Antibody Fv replacements against a Methylobacterium DUF465 protein

The surface covered by the binder was a helical face of a DUF465 domain-containing protein from Methylobacterium, where leucines and a methionine lay among charged and polar side chains.

Target sequence: MVNAQDKANAALLIAEADRLERLADEMAADSTRHCGGTAEKLRGLKQAHLVRMEAQGLREKAERLTS

Starting Fv: VH: QVQLVQSGAEVKKPGSSVKVSCKASGGSVGESFVSWVRQAPGQGLEWMGWILPILELENYAQKFQGRVIITADESSNTAYMELNSLKSEDTAVYYCAKVRDGNIFEALSDNAITFQIWGQGTMVTVSS VL: DIVLTQTPLSLPVSLGDQASISCRSSQSLLSSNGNNYLHWYLQKPGQSPKLLIYKASNRASGVPDRFSGSGSGTDFTLKISRVEAEDLGVYFCSQASRVKPITFGAGTKLELK

Predicted structure:
Amino acid sequence: MVNAQDKANAALLIAEADRLERLADEMAADSTRHCGGTAEKLRGLKQAHLVRMEAQGLREKAERLTS
Amino acid sequence: QVQLVQSGAEVKKPGSSVKVSCKASGGSVGESFVSWVRQAPGQGLEWMGWILPILELENYAQKFQGRVIITADESSNTAYMELNSLKSEDTAVYYCAKVRDGNIFEALSDNAITFQIWGQGTMVTVSS
Amino acid sequence: DIVLTQTPLSLPVSLGDQASISCRSSQSLLSSNGNNYLHWYLQKPGQSPKLLIYKASNRASGVPDRFSGSGSGTDFTLKISRVEAEDLGVYFCSQASRVKPITFGAGTKLELK
Repeated sequence: MVNAQDKANAALLIAEADRLERLADEMAADSTRHCGGTAEKLRGLKQAHLVRMEAQGLREKAERLTS
Repeated sequence: QVQLVQSGAEVKKPGSSVKVSCKASGGSVGESFVSWVRQAPGQGLEWMGWILPILELENYAQKFQGRVIITADESSNTAYMELNSLKSEDTAVYYCAKVRDGNIFEALSDNAITFQIWGQGTMVTVSS
Repeated sequence: DIVLTQTPLSLPVSLGDQASISCRSSQSLLSSNGNNYLHWYLQKPGQSPKLLIYKASNRASGVPDRFSGSGSGTDFTLKISRVEAEDLGVYFCSQASRVKPITFGAGTKLELK
């Protein structure tokens, strides 16, 4: 049974995941906009990917709380 | 034109390991997602994992975590998949597949992985 | 993991028929950028899979226009307007993103009656 606390906690995790995904989008855009060598752009895109992985982890935790 | 050529068929005993190679021509293993997918006889497709060597990124299916190691040798433009502790249920055709060649920055901007280029497959038979 | 359910599992046809194959996802495949990370592959007998449609509706290079993909979110359809002998084989849908485990539908065998 999913109680009100679990629903509230899941909503907070989803909101943070949404924030992290927006941050990753900004990081990826910054990496492609700003002049830098190929290696610097790739490192920026790698970091954006890792932030998206963190967001996905939060979504999976939220799913467990409400299932 | 990009092609993936895999090593030949293998017959293995339970408990042993297999290492399948996947050589790319006309494209890059190092700057591309390279994935391994298997297909047991008469069955569907099962994803095992991918690597992106230039960024040292990898992702393995949970079922294979700890048993599969996917690597690449950029100097020979060859990817490898090693599967350890073989069981009879590991009998399958093993495919390497990679995303279409092109701009790595575009590939990293798009969260989708589409496998346009497939190797010919390597039959691995595990039997006593 | 995201489960993809294909229907039908077997689709007997006559040459020239229209064919329609469904793929339903246990979770939405629509991303915030408007793309659906759902792809279609054809595996002809004795061959490797071949990409037909990517991101729900885009034909891969060299794929005839008799193939079309549609759908969004959780429900997707592949249509073949006039089946030819070279179209026979097994069709798989797949969802594939960098952050989730990649999964495939069980396949739909397109075969002659």

Numbering ran sequentially along each chain, without an antibody numbering scheme. Nothing was measured: all structures and binding effects were computed and are, at best, plausible estimates. The starting Fv, the first working design, could not be placed reliably on the target.

Candidate 1. Light-chain R98→W put an aromatic ring in place of a CDR-L3 arginine whose contacts were unknown. The predicted effect was negative. The pose remained uncertain and offered no explanation.

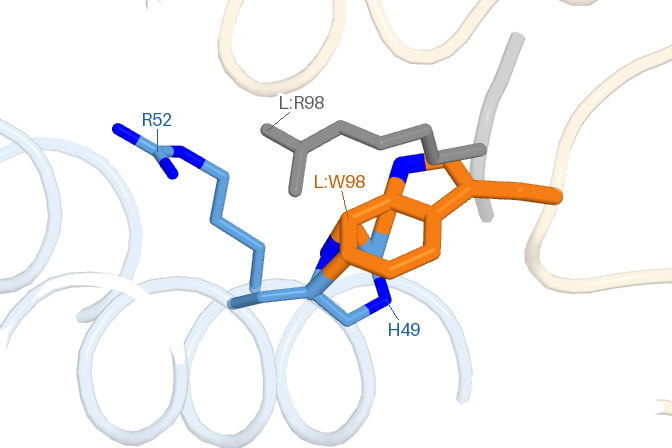
Light-chain R98→W, with the old side chain in gray, the new one in orange, and target H49 and R52 in blue. These views use one predicted model apiece and draw its polar contacts as dashes; only those that persist from model to model count as bonds in the text.

Candidate 2. Heavy-chain L57→V shortened a CDR-H2 leucine, also without known partners. Predicted binding was weaker. Reduced reach may have mattered, but there was no dependable pose to confirm it.

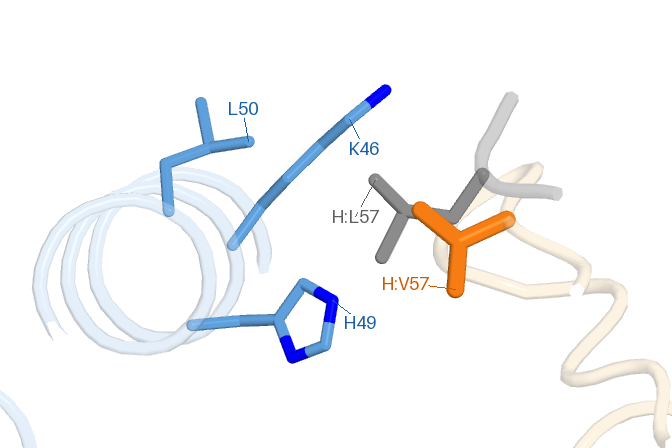
Heavy-chain L57→V, with target K46, H49 and L50.

Candidate 3. Heavy-chain L57→I kept the size of the same leucine and moved its branch point. Predicted binding was about the same. Beside the valine result, this hinted that size mattered more than branching, although the pose was still unresolved.

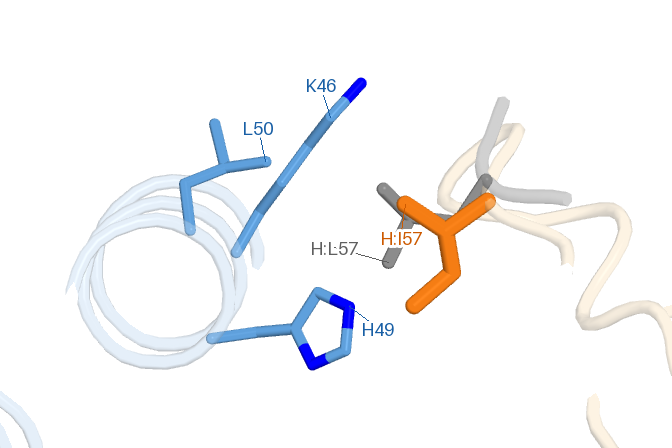
Heavy-chain L57→I, with target K46, H49 and L50.

Candidate 4. Heavy-chain L55→F made another CDR-H2 leucine of unknown contacts aromatic. The predicted effect was neutral, and the Fv again found no convincing position.

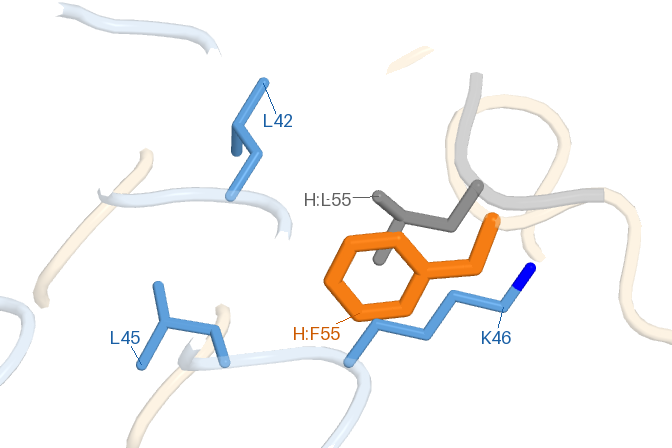
Heavy-chain L55→F, with target L42, L45 and K46.

Candidate 5. Heavy-chain I104→Y brought a phenol ring into CDR-H3, where the isoleucine had no assignable partners. Predicted binding hardly moved. The tyrosine's contacts were equally uncertain.

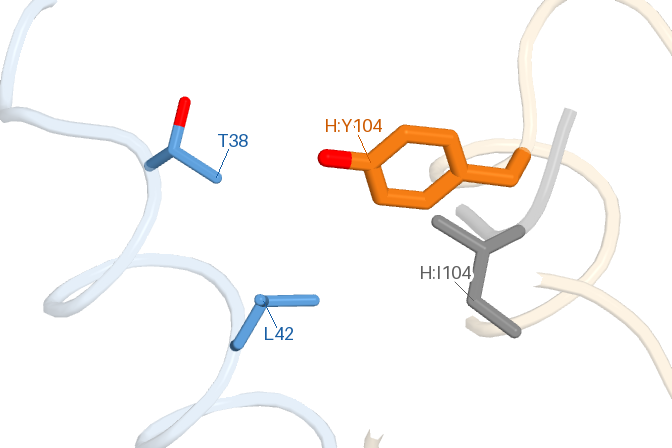
Heavy-chain I104→Y, with target T38 and L42.

Candidate 6. Light-chain S31→R exchanged a small CDR-L1 serine, its contacts unknown, for a long cationic side chain. This was expected to be a stronger binder and became the working design. A pose could now be read, in which R31 formed a salt bridge with target D25. That attraction presumably outweighed the nearby like charge of target R52.

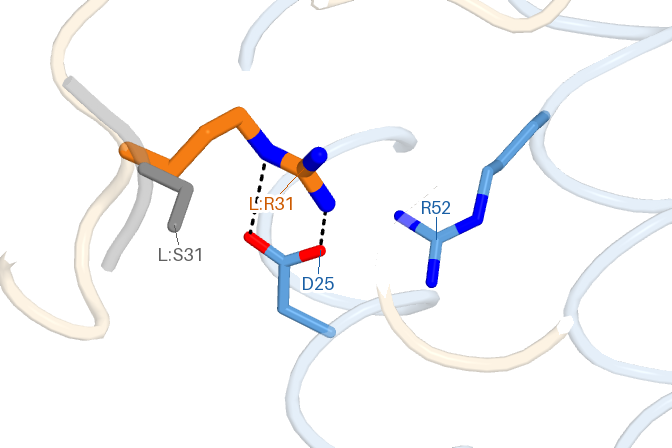
Light-chain S31→R, with target D25 and R52 and the earlier binder laid onto the candidate's pose.

Candidate 7. Heavy-chain L108→I reshaped a CDR-H3 leucine that rested against target L45. The predicted effect was neutral, so leucine stayed. Isoleucine kept the L45 contact, suggesting that either aliphatic shape served. Heavy-chain I54 also met target L42, and light-chain D1 gained a backbone hydrogen bond with target E63, without evident benefit.

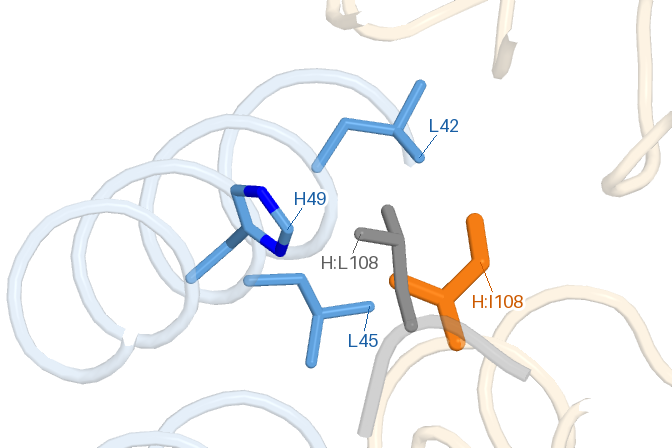
Heavy-chain L108→I, with target L42, L45 and H49.

Candidate 8. Heavy-chain S109→Y enlarged a CDR-H3 serine that made a backbone hydrogen bond with target R52. Predicted binding was essentially unchanged, and the replacement was not kept. Tyrosine preserved the bond and lay against target A28, A29, T32 and L45, so covering more surface here apparently brought no net gain.

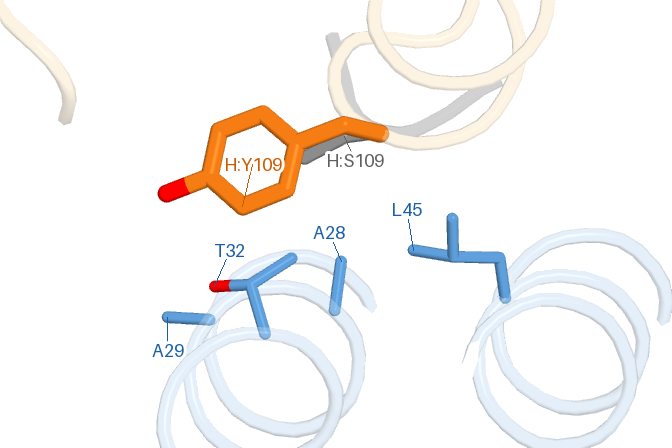
Heavy-chain S109→Y, with target A28, A29, T32 and L45.

Candidate 9. Light-chain R98→T removed a CDR-L3 charge that, in the current pose, pressed against the like charge of target R59. Predicted binding was stronger, and the replacement was carried forward. Threonine only grazed target H49, so relief of repulsion was a likelier cause than its own packing. Elsewhere, heavy-chain I104 met target L42, heavy-chain L108 gained a backbone hydrogen bond with target R52, and light-chain K100 hydrogen-bonded to target Q56. Light-chain D1 no longer sat near the like charge of target E63. In exchange, heavy-chain N59 left target M53, and light-chain R31 lost its salt bridge.

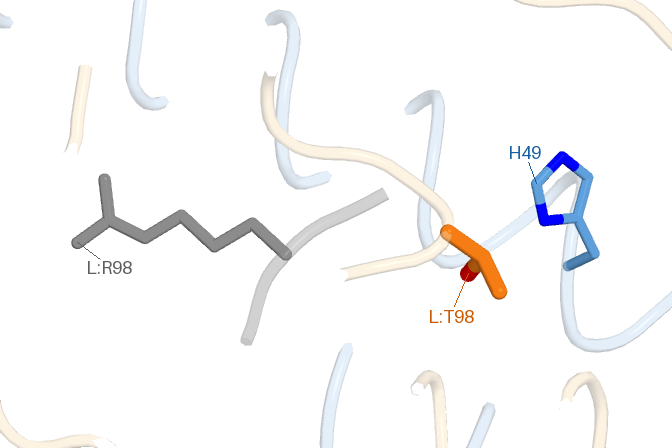
Light-chain R98→T, with target H49 and the earlier binder laid onto the candidate's pose.

Candidate 10. Heavy-chain L55→W enlarged the CDR-H2 leucine that lay against target L42 and K46 and made a backbone hydrogen bond with K46. The predicted effect was strongly negative. Tryptophan reached target L42, L45, K46 and H49, but the hydrogen bond disappeared. Heavy-chain W50 lost target H49, and heavy-chain L57 lost both K46 and H49, as though the bulky ring had displaced its neighbours.

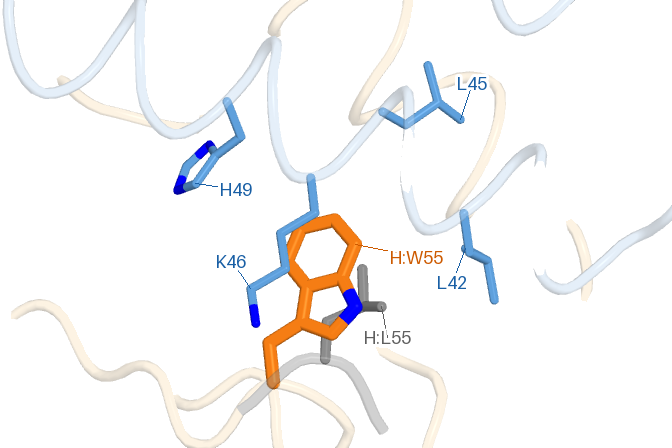
Heavy-chain L55→W, with target L42, L45, K46 and H49.

Candidate 11. Heavy-chain I104→V and S109→D in CDR-H3 came together with light-chain V99→I in CDR-L3. Beforehand, I104 touched target L42, S109 had its backbone bond with target R52, and V99 sat against target R52, M53 and Q56. The combination was expected to be a much weaker binder. V104 scarcely reached L42, D109 lost the bond and just brushed target A28, and I99 added target H49. Light-chain K100 traded its hydrogen bond with target Q56 for simple packing. The lost bonds may have contributed, but no single replacement could be blamed.

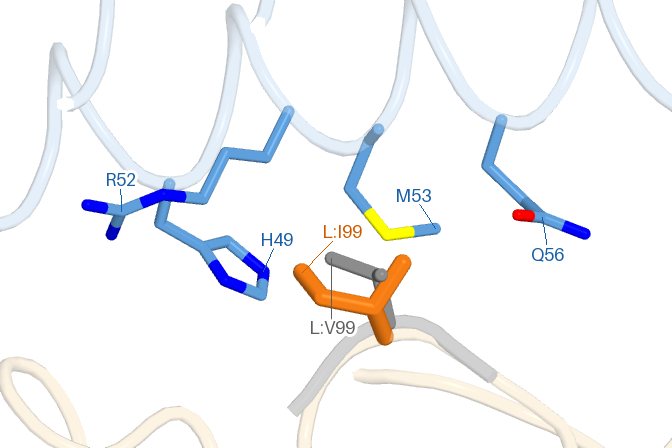
Light-chain V99→I, with target H49, R52, M53 and Q56.

Candidate 12. Heavy-chain S109→A and N111→G trimmed CDR-H3, while light-chain S32→K added a charge to CDR-L1. S109 had the backbone bond with target R52, N111 leaned on that same arginine, and S32 hardly reached target D25. The predicted effect was positive, and all three entered the working design. A109 kept the bond, G111 retained little contact with R52, and K32 formed a salt bridge with D25. Restoring a partner for that acid was a plausible cause, though its share was not isolated.

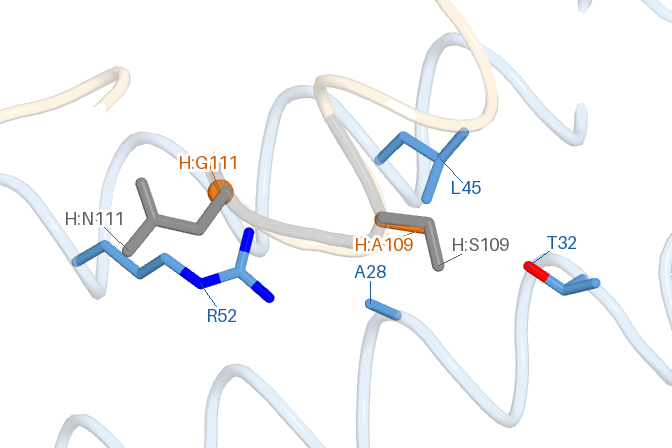
Heavy-chain S109→A and N111→G, with target A28, T32, L45 and R52.

Candidate 13. Heavy-chain L55→Y replaced the CDR-H2 leucine that still contacted target L42 and K46. Predicted binding was far weaker. Tyrosine touched both but, like tryptophan, lost the backbone hydrogen bond with K46. Target L45 also lost heavy-chain F105 while gaining heavy-chain A109. These rings seemed to disturb the surrounding fit; phenylalanine had been neutral, but in a design with no settled pose.

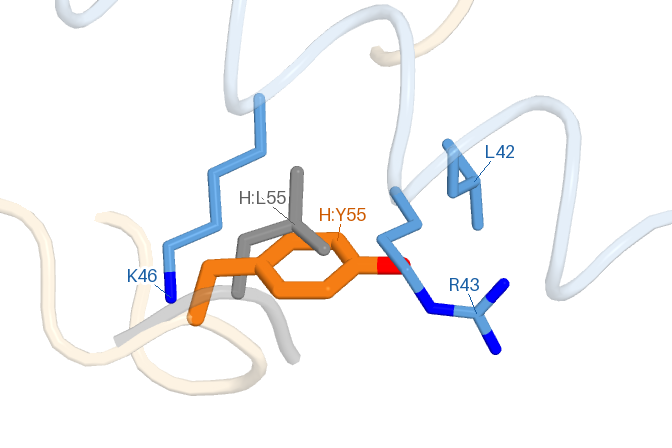
Heavy-chain L55→Y, with target L42, R43 and K46.

Candidate 14. Light-chain V99→I, this time alone, extended the CDR-L3 valine lying against target R52, M53 and Q56. The predicted effect was negative. Isoleucine kept those partners and added target H49, so the contacts did not explain the decline, though crowding was possible.

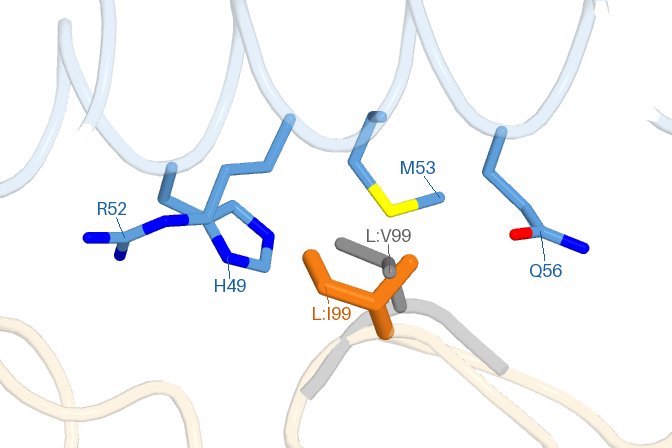
Light-chain V99→I, with target H49, R52, M53 and Q56.

Candidate 15. Heavy-chain I104→M lengthened a CDR-H3 residue that by now only skimmed target L42. Predicted binding stayed level, and isoleucine was retained. Methionine made fuller contact with L42, which suggested that packing at this position counted for little.

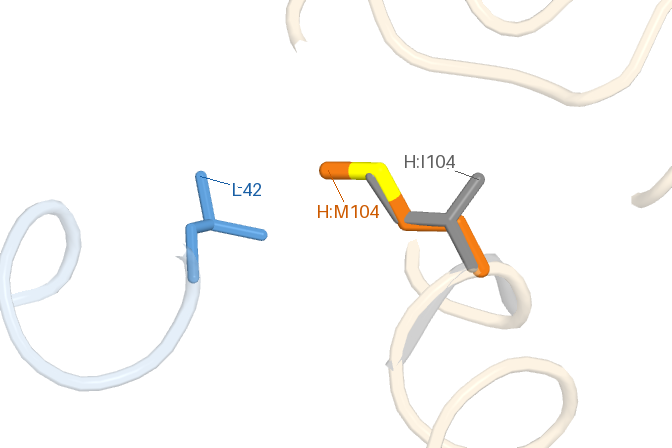
Heavy-chain I104→M, with target L42.

Candidate 16. Heavy-chain L108→K put a charge in place of the CDR-H3 leucine that covered target L45 and made a backbone hydrogen bond with target R52. This was expected to be a far weaker binder. No reliable pose remained, probably because a charged side chain suited the nonpolar L45 surface poorly, whereas isoleucine had been tolerated.

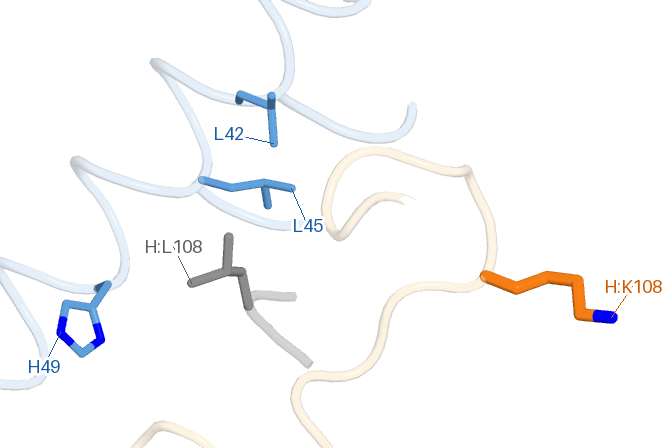
Heavy-chain L108→K laid onto the earlier design's pose, with target L42, L45 and H49.

The best design overall was candidate 12, carrying light-chain S31→R, S32→K and R98→T with heavy-chain S109→A and N111→G. Its predicted binding was far stronger than that of the starting Fv, and its interface was modelled with moderate confidence.

Final Fv: VH: QVQLVQSGAEVKKPGSSVKVSCKASGGSVGESFVSWVRQAPGQGLEWMGWILPILELENYAQKFQGRVIITADESSNTAYMELNSLKSEDTAVYYCAKVRDGNIFEALADGAITFQIWGQGTMVTVSS VL: DIVLTQTPLSLPVSLGDQASISCRSSQSLLRKNGNNYLHWYLQKPGQSPKLLIYKASNRASGVPDRFSGSGSGTDFTLKISRVEAEDLGVYFCSQASTVKPITFGAGTKLELK

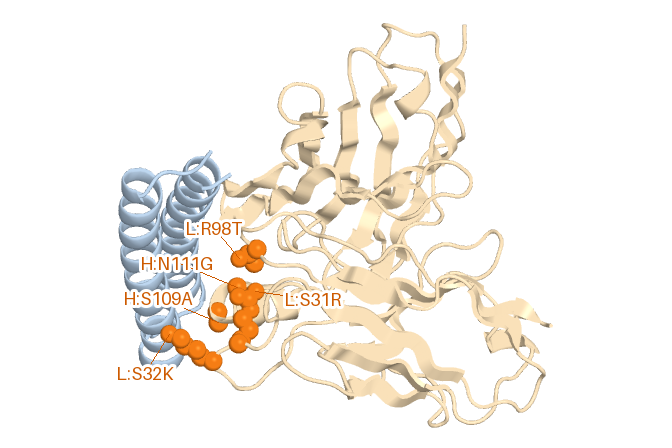
The whole final complex, with the target in pale blue, the binder in pale orange, and side chains that differ from the start as orange spheres.

The predictions favored a binder that covered the middle of this helical face with nonpolar side chains. Heavy-chain F105 spanned target T38, K41, L42 and L45, while heavy-chain W50, L55 and L57 together covered target L42, K46 and H49. Leucine suited heavy-chain 55, leucine or isoleucine served at heavy-chain 57 and 108, and valine suited light-chain 99, against target R52, M53 and Q56. Around this core, the favored design had backbone hydrogen bonds from heavy-chain 55 to target K46 and from heavy-chain 108 and 109 to target R52, a cationic CDR-L1 residue facing target D25, and a small neutral residue at light-chain 98.

The predictions disfavored arginine facing target R59, tryptophan or tyrosine at heavy-chain 55, lysine at heavy-chain 108 and isoleucine at light-chain 99. Valine at heavy-chain 57 and tryptophan at light-chain 98 also fared poorly, though without a readable pose, and aspartate at heavy-chain 109 remained suspect only as part of a combination. Matching charges and preserving the existing fit appeared to matter more than adding bulk.